# Editing an antibody Fv against a cyanobacterial nucleotidyl transferase domain protein

The target was a polymerase nucleotidyl transferase domain-containing protein from Cyanophyceae.

Target sequence: MRKLDALKLVKSHQEELQKLGVKSLNLFGSVARDQANSQSDVDILVELDESIGFFDFFRIKHYLEDLFQCPVDLGTVDALKEHLRQPILEEAIHVF

Starting Fv, numbered sequentially along each chain: VH: QVQLVESGPGLVQPSQSLSITCTVSGFSLTDYDVHWVRQSPGKGLEWLGVIDYKGEISYNAAFISRLSITKDNSKSQVFFKMNSLQPNDTAVYYCDRDNLGEFRMDYWGQGTLVTVSA VL: DVLMTQSPLSLPVSLGDQASISCRSSQTLGPLTAAAFFEWYLQKPGQSPKLLIYKGSKRYYGVPDRFSGSGSGTDFTLKISRVEAEDLGVYYCFQPFDGSATFGGGTKLEIK

The predicted pose of the binder on its target:
């Protein structure tokens, strides 16, 4: 998926993602570098509302996978190891 | 104080159904998810399913054909039913609380032993 | 089916030693997703399991800082920097997957 296409898809669905409990969303990895191919996963880093349940995390993952029509590697900022946060966030594209 | 207490039959005959009631206190079932886990010598810990704060359910795929999880928020009770028990279903059955839905089972009941006679 | 394989199955140590327990899954949700939900539990003799580590590396309330979790993807590790007598028991790793959740087989920590 091209970087600009990924940005447009996420941005046009921002309200629905926020209703699912997504406070912020960042793209990174091969899509963020505009180097993705047809077999690439979409790497996504989110901040979530503290009150979302188990189903809500997998609902967000499945919603994004349906949106992109490819696998999504979904993570949270607070689950990242301290030494990995800055390098990933420097590469990331903050969508919202 | 947060507490979960499992109440079950102790002994079940083969092919019969198991019913366990989890009574909770110190929190509301409208604010937290409740998971079911069992522990047996042969299989260790097995996650069985969850009923979330909204009442939505997910079952372990291996058990989905014979499990039913429901709850009554006003009674602070979660109900676990499993059909067609066999001797290898002998285990300690736990209910446990998920702390704000991040799959963190932070409080567990003491467990109830269920023995399926041979 | 997802398998969570812990090693070692039994870990005898002296008090004050470092202990290391590994957990390997047969599948991953992806490096980030796996870490977001990866957990460690301790079951002391005669007790219910208790949460130690969540989100791969975060200590639950009251868990001493001698416990640390690490890993990503399919490979996760729990370390105890200085084993104490109260650390005896069986350690379980845990991760949810779509349509299931799986515990590891357990690692028994034993004091010599």
């Amino acid at each position: 998926m091209r970087k600009l296409d990924a940005l447009k898809l996420v941005k046009s669905h921002q309200e629905e993602l926020q209703k699912l409990g997504v406070k912020s969303l960042n793209l990174f990895g091969s899509v963020a570098r505009d180097q993705a191919n047809s077999q690439s996963d979409v790497d996504i880093l989110v901040e979530l509302d503290e009150s979302i349940g188990f189903f809500d995390f997998f609902r967000i993952k499945h919603y994004l996978e349906d949106l992109f029509q490819c696998p999504v590697d979904l993570g949270t900022v607070d689950a990242l190891k301290e030494h990995l946060r800055q390098p990933i966030l420097e590469e990331a594209i903050h969508v919202f | 104080q947060v507490q979960l207490v499992e109440s079950g039959p102790g002994l079940v005959q083969p092919s019969q159904s198991l019913s366990i009631t989890c009574t909770v206190s110190g929190f509301s079932l409208t604010d937290y998810d409740v998971h079911w886990v069992r522990q047996s010598p042969g299989k260790g810990l097995e996650w069985l399913g969850v009923i979330d704060y909204k009442g939505e359910i997910s079952y372990n795929a291996a058990f989905i054909s014979r499990l039913s999880i429901t709850k009554d928020n006003s009674k602070s009770q979660v109900f676990f039913k499993m059909n067609s028990l066999q001797p290898n279903d002998t285990a300690v059955y736990y209910c446990d609380r998920d702390n704000l839905g991040e799959f963190r089972m932070d409080y567990w009941g003491q467990g109830t032993l269920v023995t399926v006679s041979a | 089916d997802v398998l969570m394989t812990q090693s070692p199955l039994s870990l005898p140590v002296s008090l004050g030693d470092q202990a290391s327990i590994s957990c390997r899954s047969s599948q991953t949700l992806g490096p980030l997703t796996a870490a977001a939900f990866f957990e460690w539990y301790l079951q002391k003799p005669g007790q219910s399991p208790k949460l130690l580590i969540y989100k791969g590396s975060k200590r639950y309330y009251g868990v001493p800082d001698r416990f640390s979790g690490s890993g990503s993807g399919t490979d996760f590790t729990l370390k105890i920097s200085r084993v104490e007598a109260e650390d005896l028991g069986v350690y379980y790793c845990f991760q949810p997957f779509d349509g299931s959740a799986t515990f590891g087989g357990g690692t028994k920590l034993e004091i010599k």

All structures and binding effects here are computed predictions that only experiments could confirm.

## VH E56L

With VH E56L, predicted binding was unchanged. Glutamate at this CDR-H2 position lay against target F55, and leucine did the same, while VL K58 picked up a salt bridge to target D78. Glutamate's methylene groups may already have given the ring enough nonpolar surface. The starting design remained the incumbent.

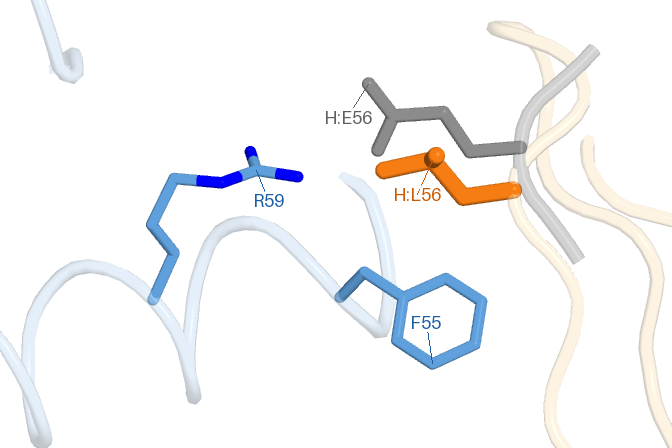
VH E56L beside target F55 and R59, with the old side chain in gray, the new one in orange and the target's residues in blue. Throughout, dashed lines are the polar contacts of just the one model drawn; a bond that most other predictions lack is treated as absent in the text.

## VL D98N

The VL D98N mutant performed about like the incumbent in silico and was set aside. In CDR-L3, aspartate had rested against target H62 and hydrogen-bonded to it. Asparagine kept the bond with less packing, and VL F37 and P96 gained contact with target F58. The histidine apparently did not need a charged partner.

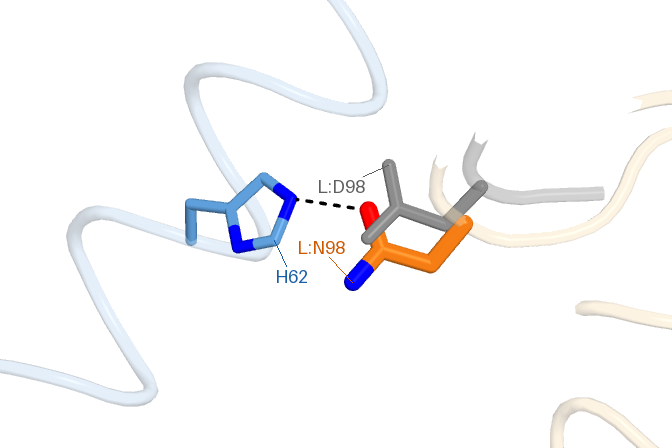
VL D98N and target H62.

## VH Y53L

VH Y53L was expected to neither help nor hurt, and tyrosine stayed. This CDR-H2 residue only grazed target S51, G53 and D56, and leucine grazed S51 alone. At this stage the ring seemed to have little to lose.

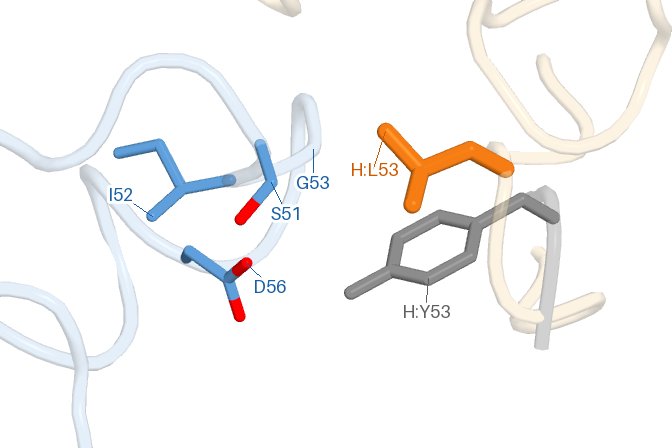
VH Y53L near target S51, I52, G53 and D56.

## VL G30S

Predicted binding held level with VL G30S, which was not kept. The CDR-L1 glycine had skimmed target D73, and serine skimmed both D73 and L74. The pose shifted, with VL T33 leaving target F57 for G75, but the new arrangement offered no evident advantage.

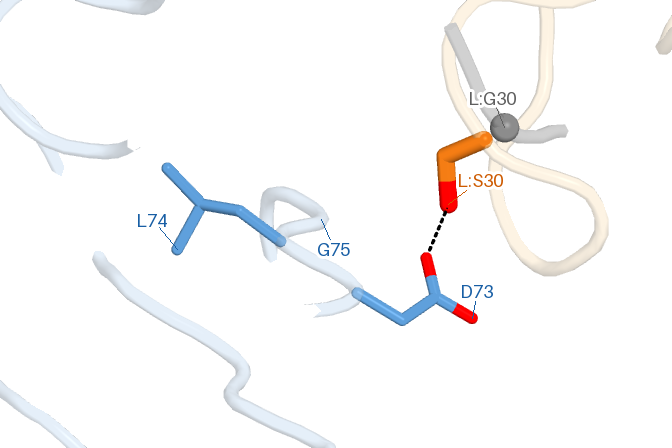
VL G30S near target D73, L74 and G75, with the old binder laid onto the new pose.

## VH D52S

VH D52S gave a better predicted binder and became the incumbent. Both aspartate and serine sat against target F55 from CDR-H2, but new contacts formed around them: VH H35 with target F54, VH Y53 with target D56, and VH L100 with target I52. A carboxylate is costly to strip of water beside an aromatic ring, and target D56 may have repelled it too. A small, neutral serine plausibly let VH settle closer.

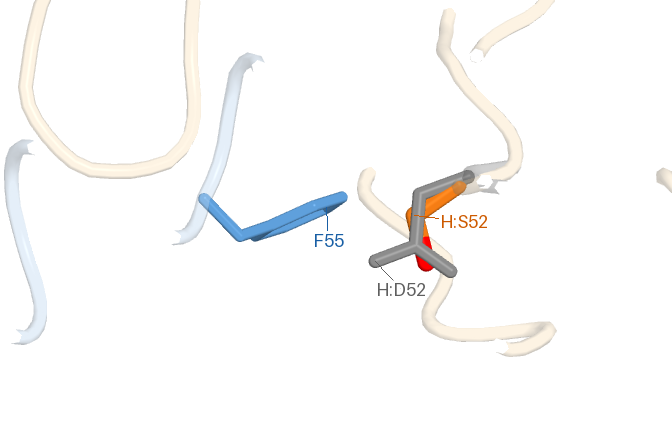
VH D52S and target F55.

## VH L100G

The VH L100G mutant underperformed in silico. Leucine in CDR-H3 had covered the target loop at S51, I52 and G53, whereas glycine made only glancing contact with E50, I52 and G53. VH Y53 also came away from target D56. Removing the side chain probably left the loop uncovered, and the edit was dropped.

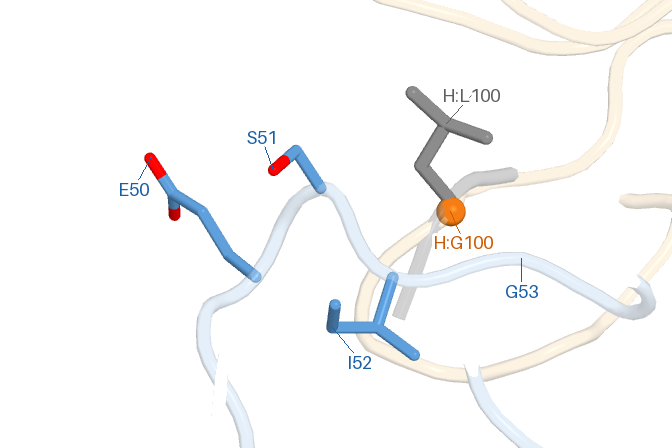
VH L100G at the target loop of E50, S51, I52 and G53.

## VH L100P

VH L100P also reduced predicted binding, so leucine was retained. Proline merely brushed target E50 and I52, and contacts were lost between VH V50 and target F54 and between VH Y53 and target D56. Since both flexible glycine and rigid proline fell short, the likeliest common cause was the loss of leucine's nonpolar reach.

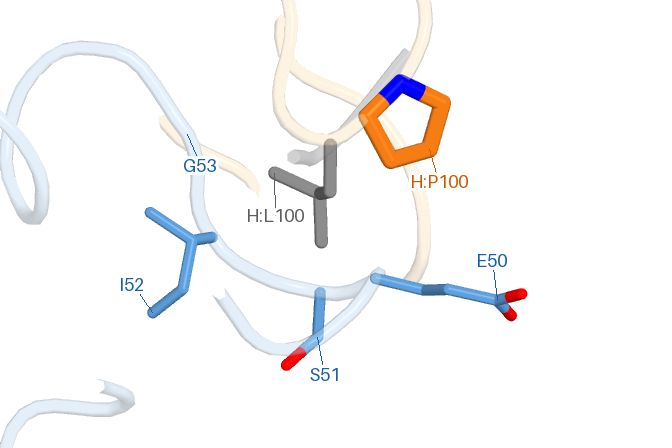
VH L100P alongside target E50, S51, I52 and G53.

## VL P96G

The VL P96G mutant was expected to be a much stronger binder and took over as the incumbent. Proline in CDR-L3 had pressed against target F54, which glycine hardly reached, and VH H35 and F103 lost their contacts with that ring as well. These losses did not explain the gain. Perhaps removing proline relieved crowding around F54 or freed the loop to take a better shape.

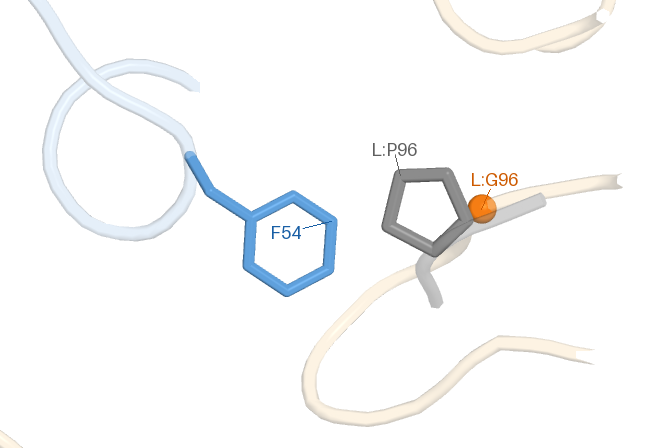
VL P96G and target F54.

## VL T33V

VL T33V made a far poorer predicted binder and was discarded. The CDR-L1 threonine had touched target F58 and hydrogen-bonded to target D73 and L74 through both its side chain and its backbone. Valine, similar in shape but without the hydroxyl, lost these bonds and stayed only loosely near the pair.

Neighboring VL L32 lost its hold on target L45 and D73, including a backbone hydrogen bond. New contacts of VL L32, VL L29 and VH F103 with target F28, F58 and F54, respectively, did not compensate. A polar side chain here probably helped seat the whole loop against the target strand.

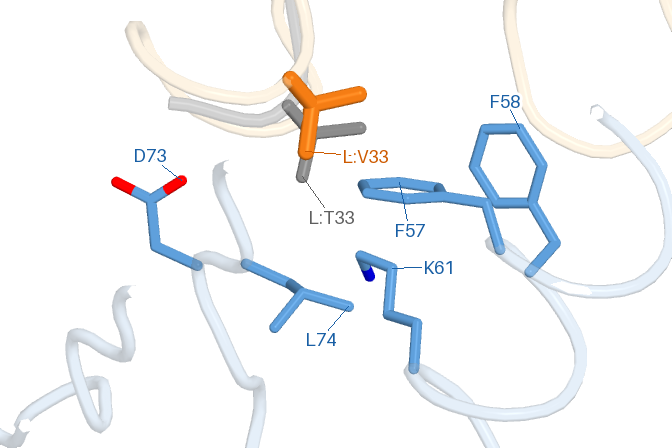
VL T33V among target F57, F58, K61, D73 and L74.

## VL L29Q

Predicted binding was improved by VL L29Q, and this mutant became the incumbent. The CDR-L1 leucine had touched target F58 in the starting design, but by now it had no lasting target contact, and neither did glutamine. Elsewhere, VH F103 reached target L48, and VL T33 gave up its side-chain bond to target D73. The contacts offered no clear explanation, though a polar residue may have suited a position facing water.

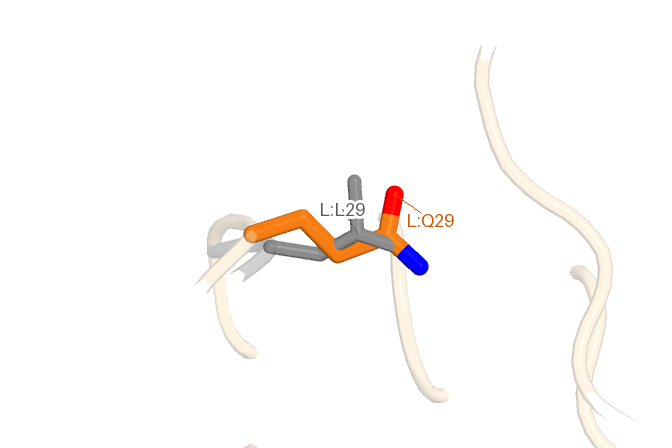
VL L29Q, with no target residue close enough to be drawn.

## VH I57T

VH I57T left predicted binding where it was and was not adopted. Isoleucine and threonine each sat at the fringe of target F55, suggesting that polarity mattered little at this CDR-H2 position.

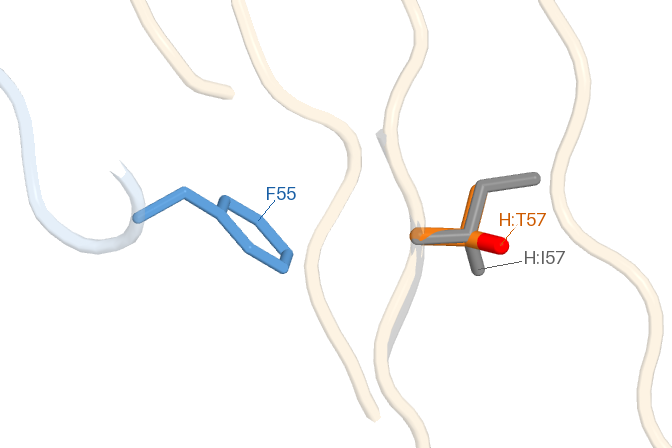
VH I57T near target F55.

## VH S58A

The VH S58A mutant was an equally good predicted binder, and the incumbent stood. Serine in CDR-H2 nestled against target F55, and alanine kept that contact. The hydroxyl therefore seemed dispensable, with either small side chain able to line the space around the ring.

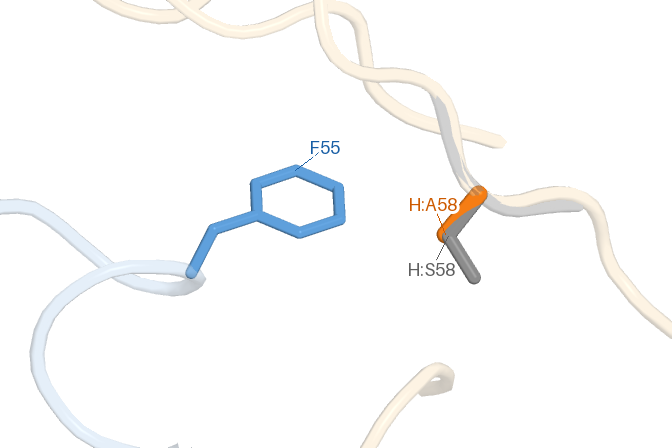
VH S58A and target F55.

## VH I57L

No change in predicted binding came from VH I57L, so isoleucine stayed. Leucine was just as marginal to target F55, and VL S57 lost its contact with target K81 at no apparent cost. Together with the threonine mutant, this suggested a tolerant position.

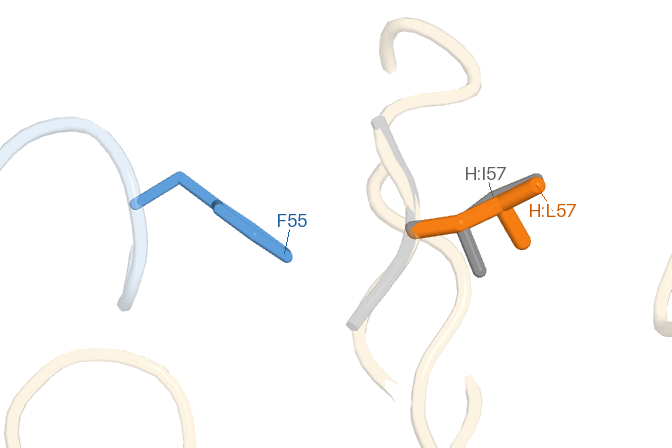
VH I57L near target F55.

## VH D33F

VH D33F was expected to hurt badly and was rejected. The CDR-H1 aspartate had only skirted target G53 and F54, while phenylalanine lay against both F54 and F55. Other contacts appeared too: VH G101 formed a backbone hydrogen bond with target F54, VH F103 met the same residue, and VL L32 met target G75.

However, VH Y53 lost both its hydrogen bond and its packing with target D56, and VH K54 moved away from the like charge of target R59. The bulky ring may have displaced CDR-H2, costing more than the added aromatic contact returned.

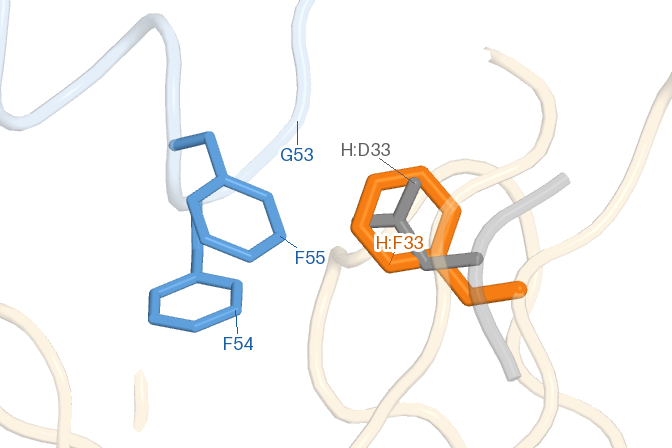
VH D33F beside target G53, F54 and F55.

## VL L32I

The VL L32I mutant was expected to be a weaker binder, and leucine was kept. In CDR-L1, leucine had spanned target D43, L45 and D73. Isoleucine preserved the backbone hydrogen bond to D73 but contacted D73 and G75, leaving D43 and L45 behind. VL T33 regained its side-chain bond to target D73, which was not enough. Isoleucine branches closer to the backbone and probably could not reach across the strands as leucine did.

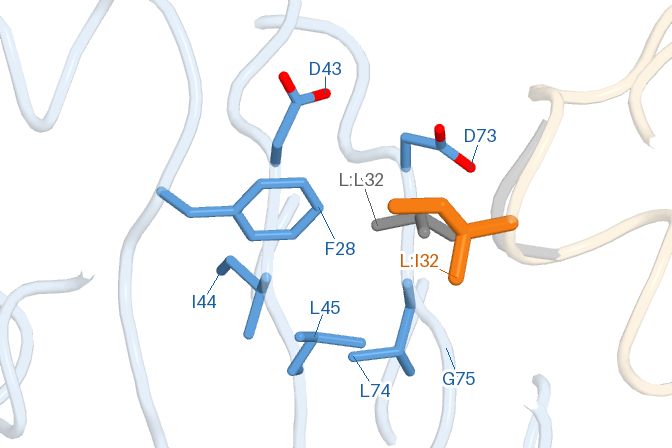
VL L32I over target D43, L45, D73, G75 and their neighbors.

## VL G99T

VL G99T matched the incumbent in silico and was not carried forward. The CDR-L3 glycine had been just within reach of target F54, whereas threonine leaned on target F55. There was evidently room for a side chain, but the added contact brought no predicted benefit.

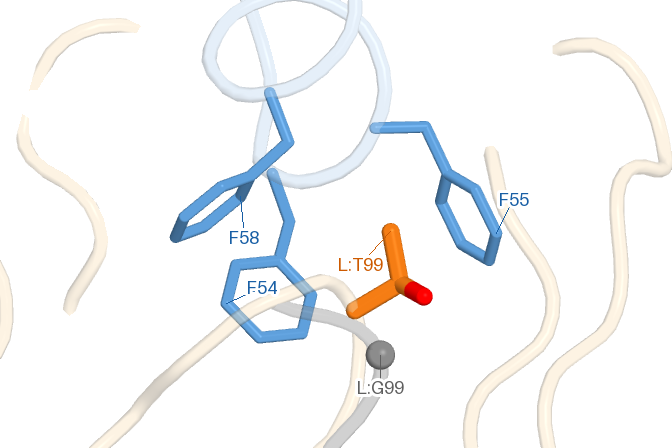
VL G99T near target F54, F55 and F58.

## VL T33Q

With VL T33Q, predicted binding stayed about the same, and threonine remained. Glutamine kept the contacts with target F57 and F58 and the backbone hydrogen bonds to D73 and L74. It gave up threonine's side-chain bond to the L74 backbone and hydrogen-bonded to target K61, which threonine had simply rested against. VL S57 lost contact with target K81.

Set beside valine, this suggested that the hydroxyl itself was replaceable, provided a polar side chain left the backbone pairing intact.

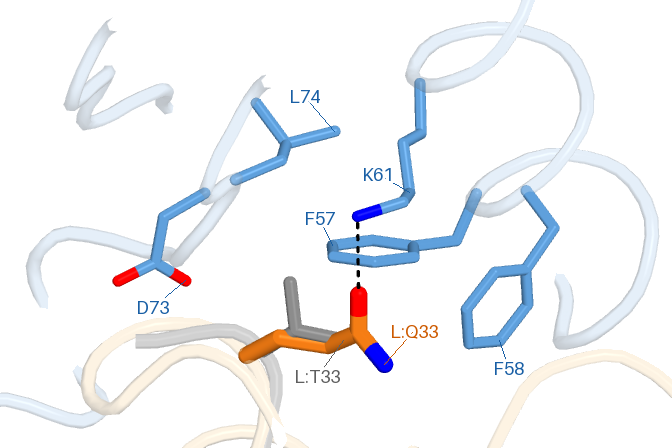
VL T33Q among target F57, F58, K61, D73 and L74.

## The final design

The best design carried VH D52S, VL P96G and VL L29Q. It was a far better predicted binder than the starting Fv, with a confidently modelled interface.

Final sequence: VH: QVQLVESGPGLVQPSQSLSITCTVSGFSLTDYDVHWVRQSPGKGLEWLGVISYKGEISYNAAFISRLSITKDNSKSQVFFKMNSLQPNDTAVYYCDRDNLGEFRMDYWGQGTLVTVSA VL: DVLMTQSPLSLPVSLGDQASISCRSSQTQGPLTAAAFFEWYLQKPGQSPKLLIYKGSKRYYGVPDRFSGSGSGTDFTLKISRVEAEDLGVYYCFQGFDGSATFGGGTKLEIK

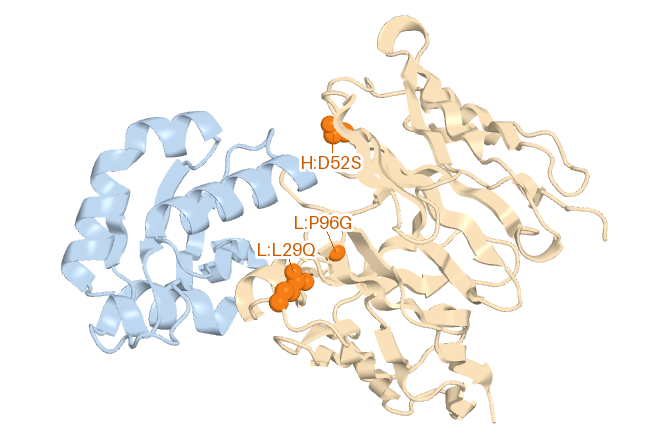
The final complex, with the target in pale blue, the binder in pale orange and the side chains that differ from the start as orange spheres.

## What this target wants from a binder

The predictions favored a binder that fitted around the target's helical F54, F55, F57 and F58 without crowding them. VH V50, S52, E56 and S58 lined F55, VH F103 met F57 and the nearby L48 and I52, and VL F37 lay against F54, F57 and F58. Small and neutral suited VH 52, and glycine was much preferred to proline at VL 96.

On the target strands, the predictions favored leucine at VL 32 to reach D43 and L45, and a polar threonine or glutamine at VL 33, with backbone hydrogen bonds to D73 and L74. The target loop at S51 and I52 was best served by leucine at VH 100. Away from direct contact, glutamine was preferred to leucine at VL 29.

Modelled polar contacts completed the interface: VH Y53 and K54 with target D56, VH E56 with target R59, VL K55 and K58 with target D78, and VL D98 with target H62. The lysines were never edited, so their importance was untested, while VH 56, 57 and 58 and VL 98 and 99 tolerated the replacements tried.

The predictions argued most strongly against valine at VL 33 and phenylalanine at VH 33, and also against isoleucine at VL 32 and glycine or proline at VH 100. Extra contact with the target's phenylalanines was no guarantee of better predicted binding, especially when nearby hydrogen bonds were lost along the way.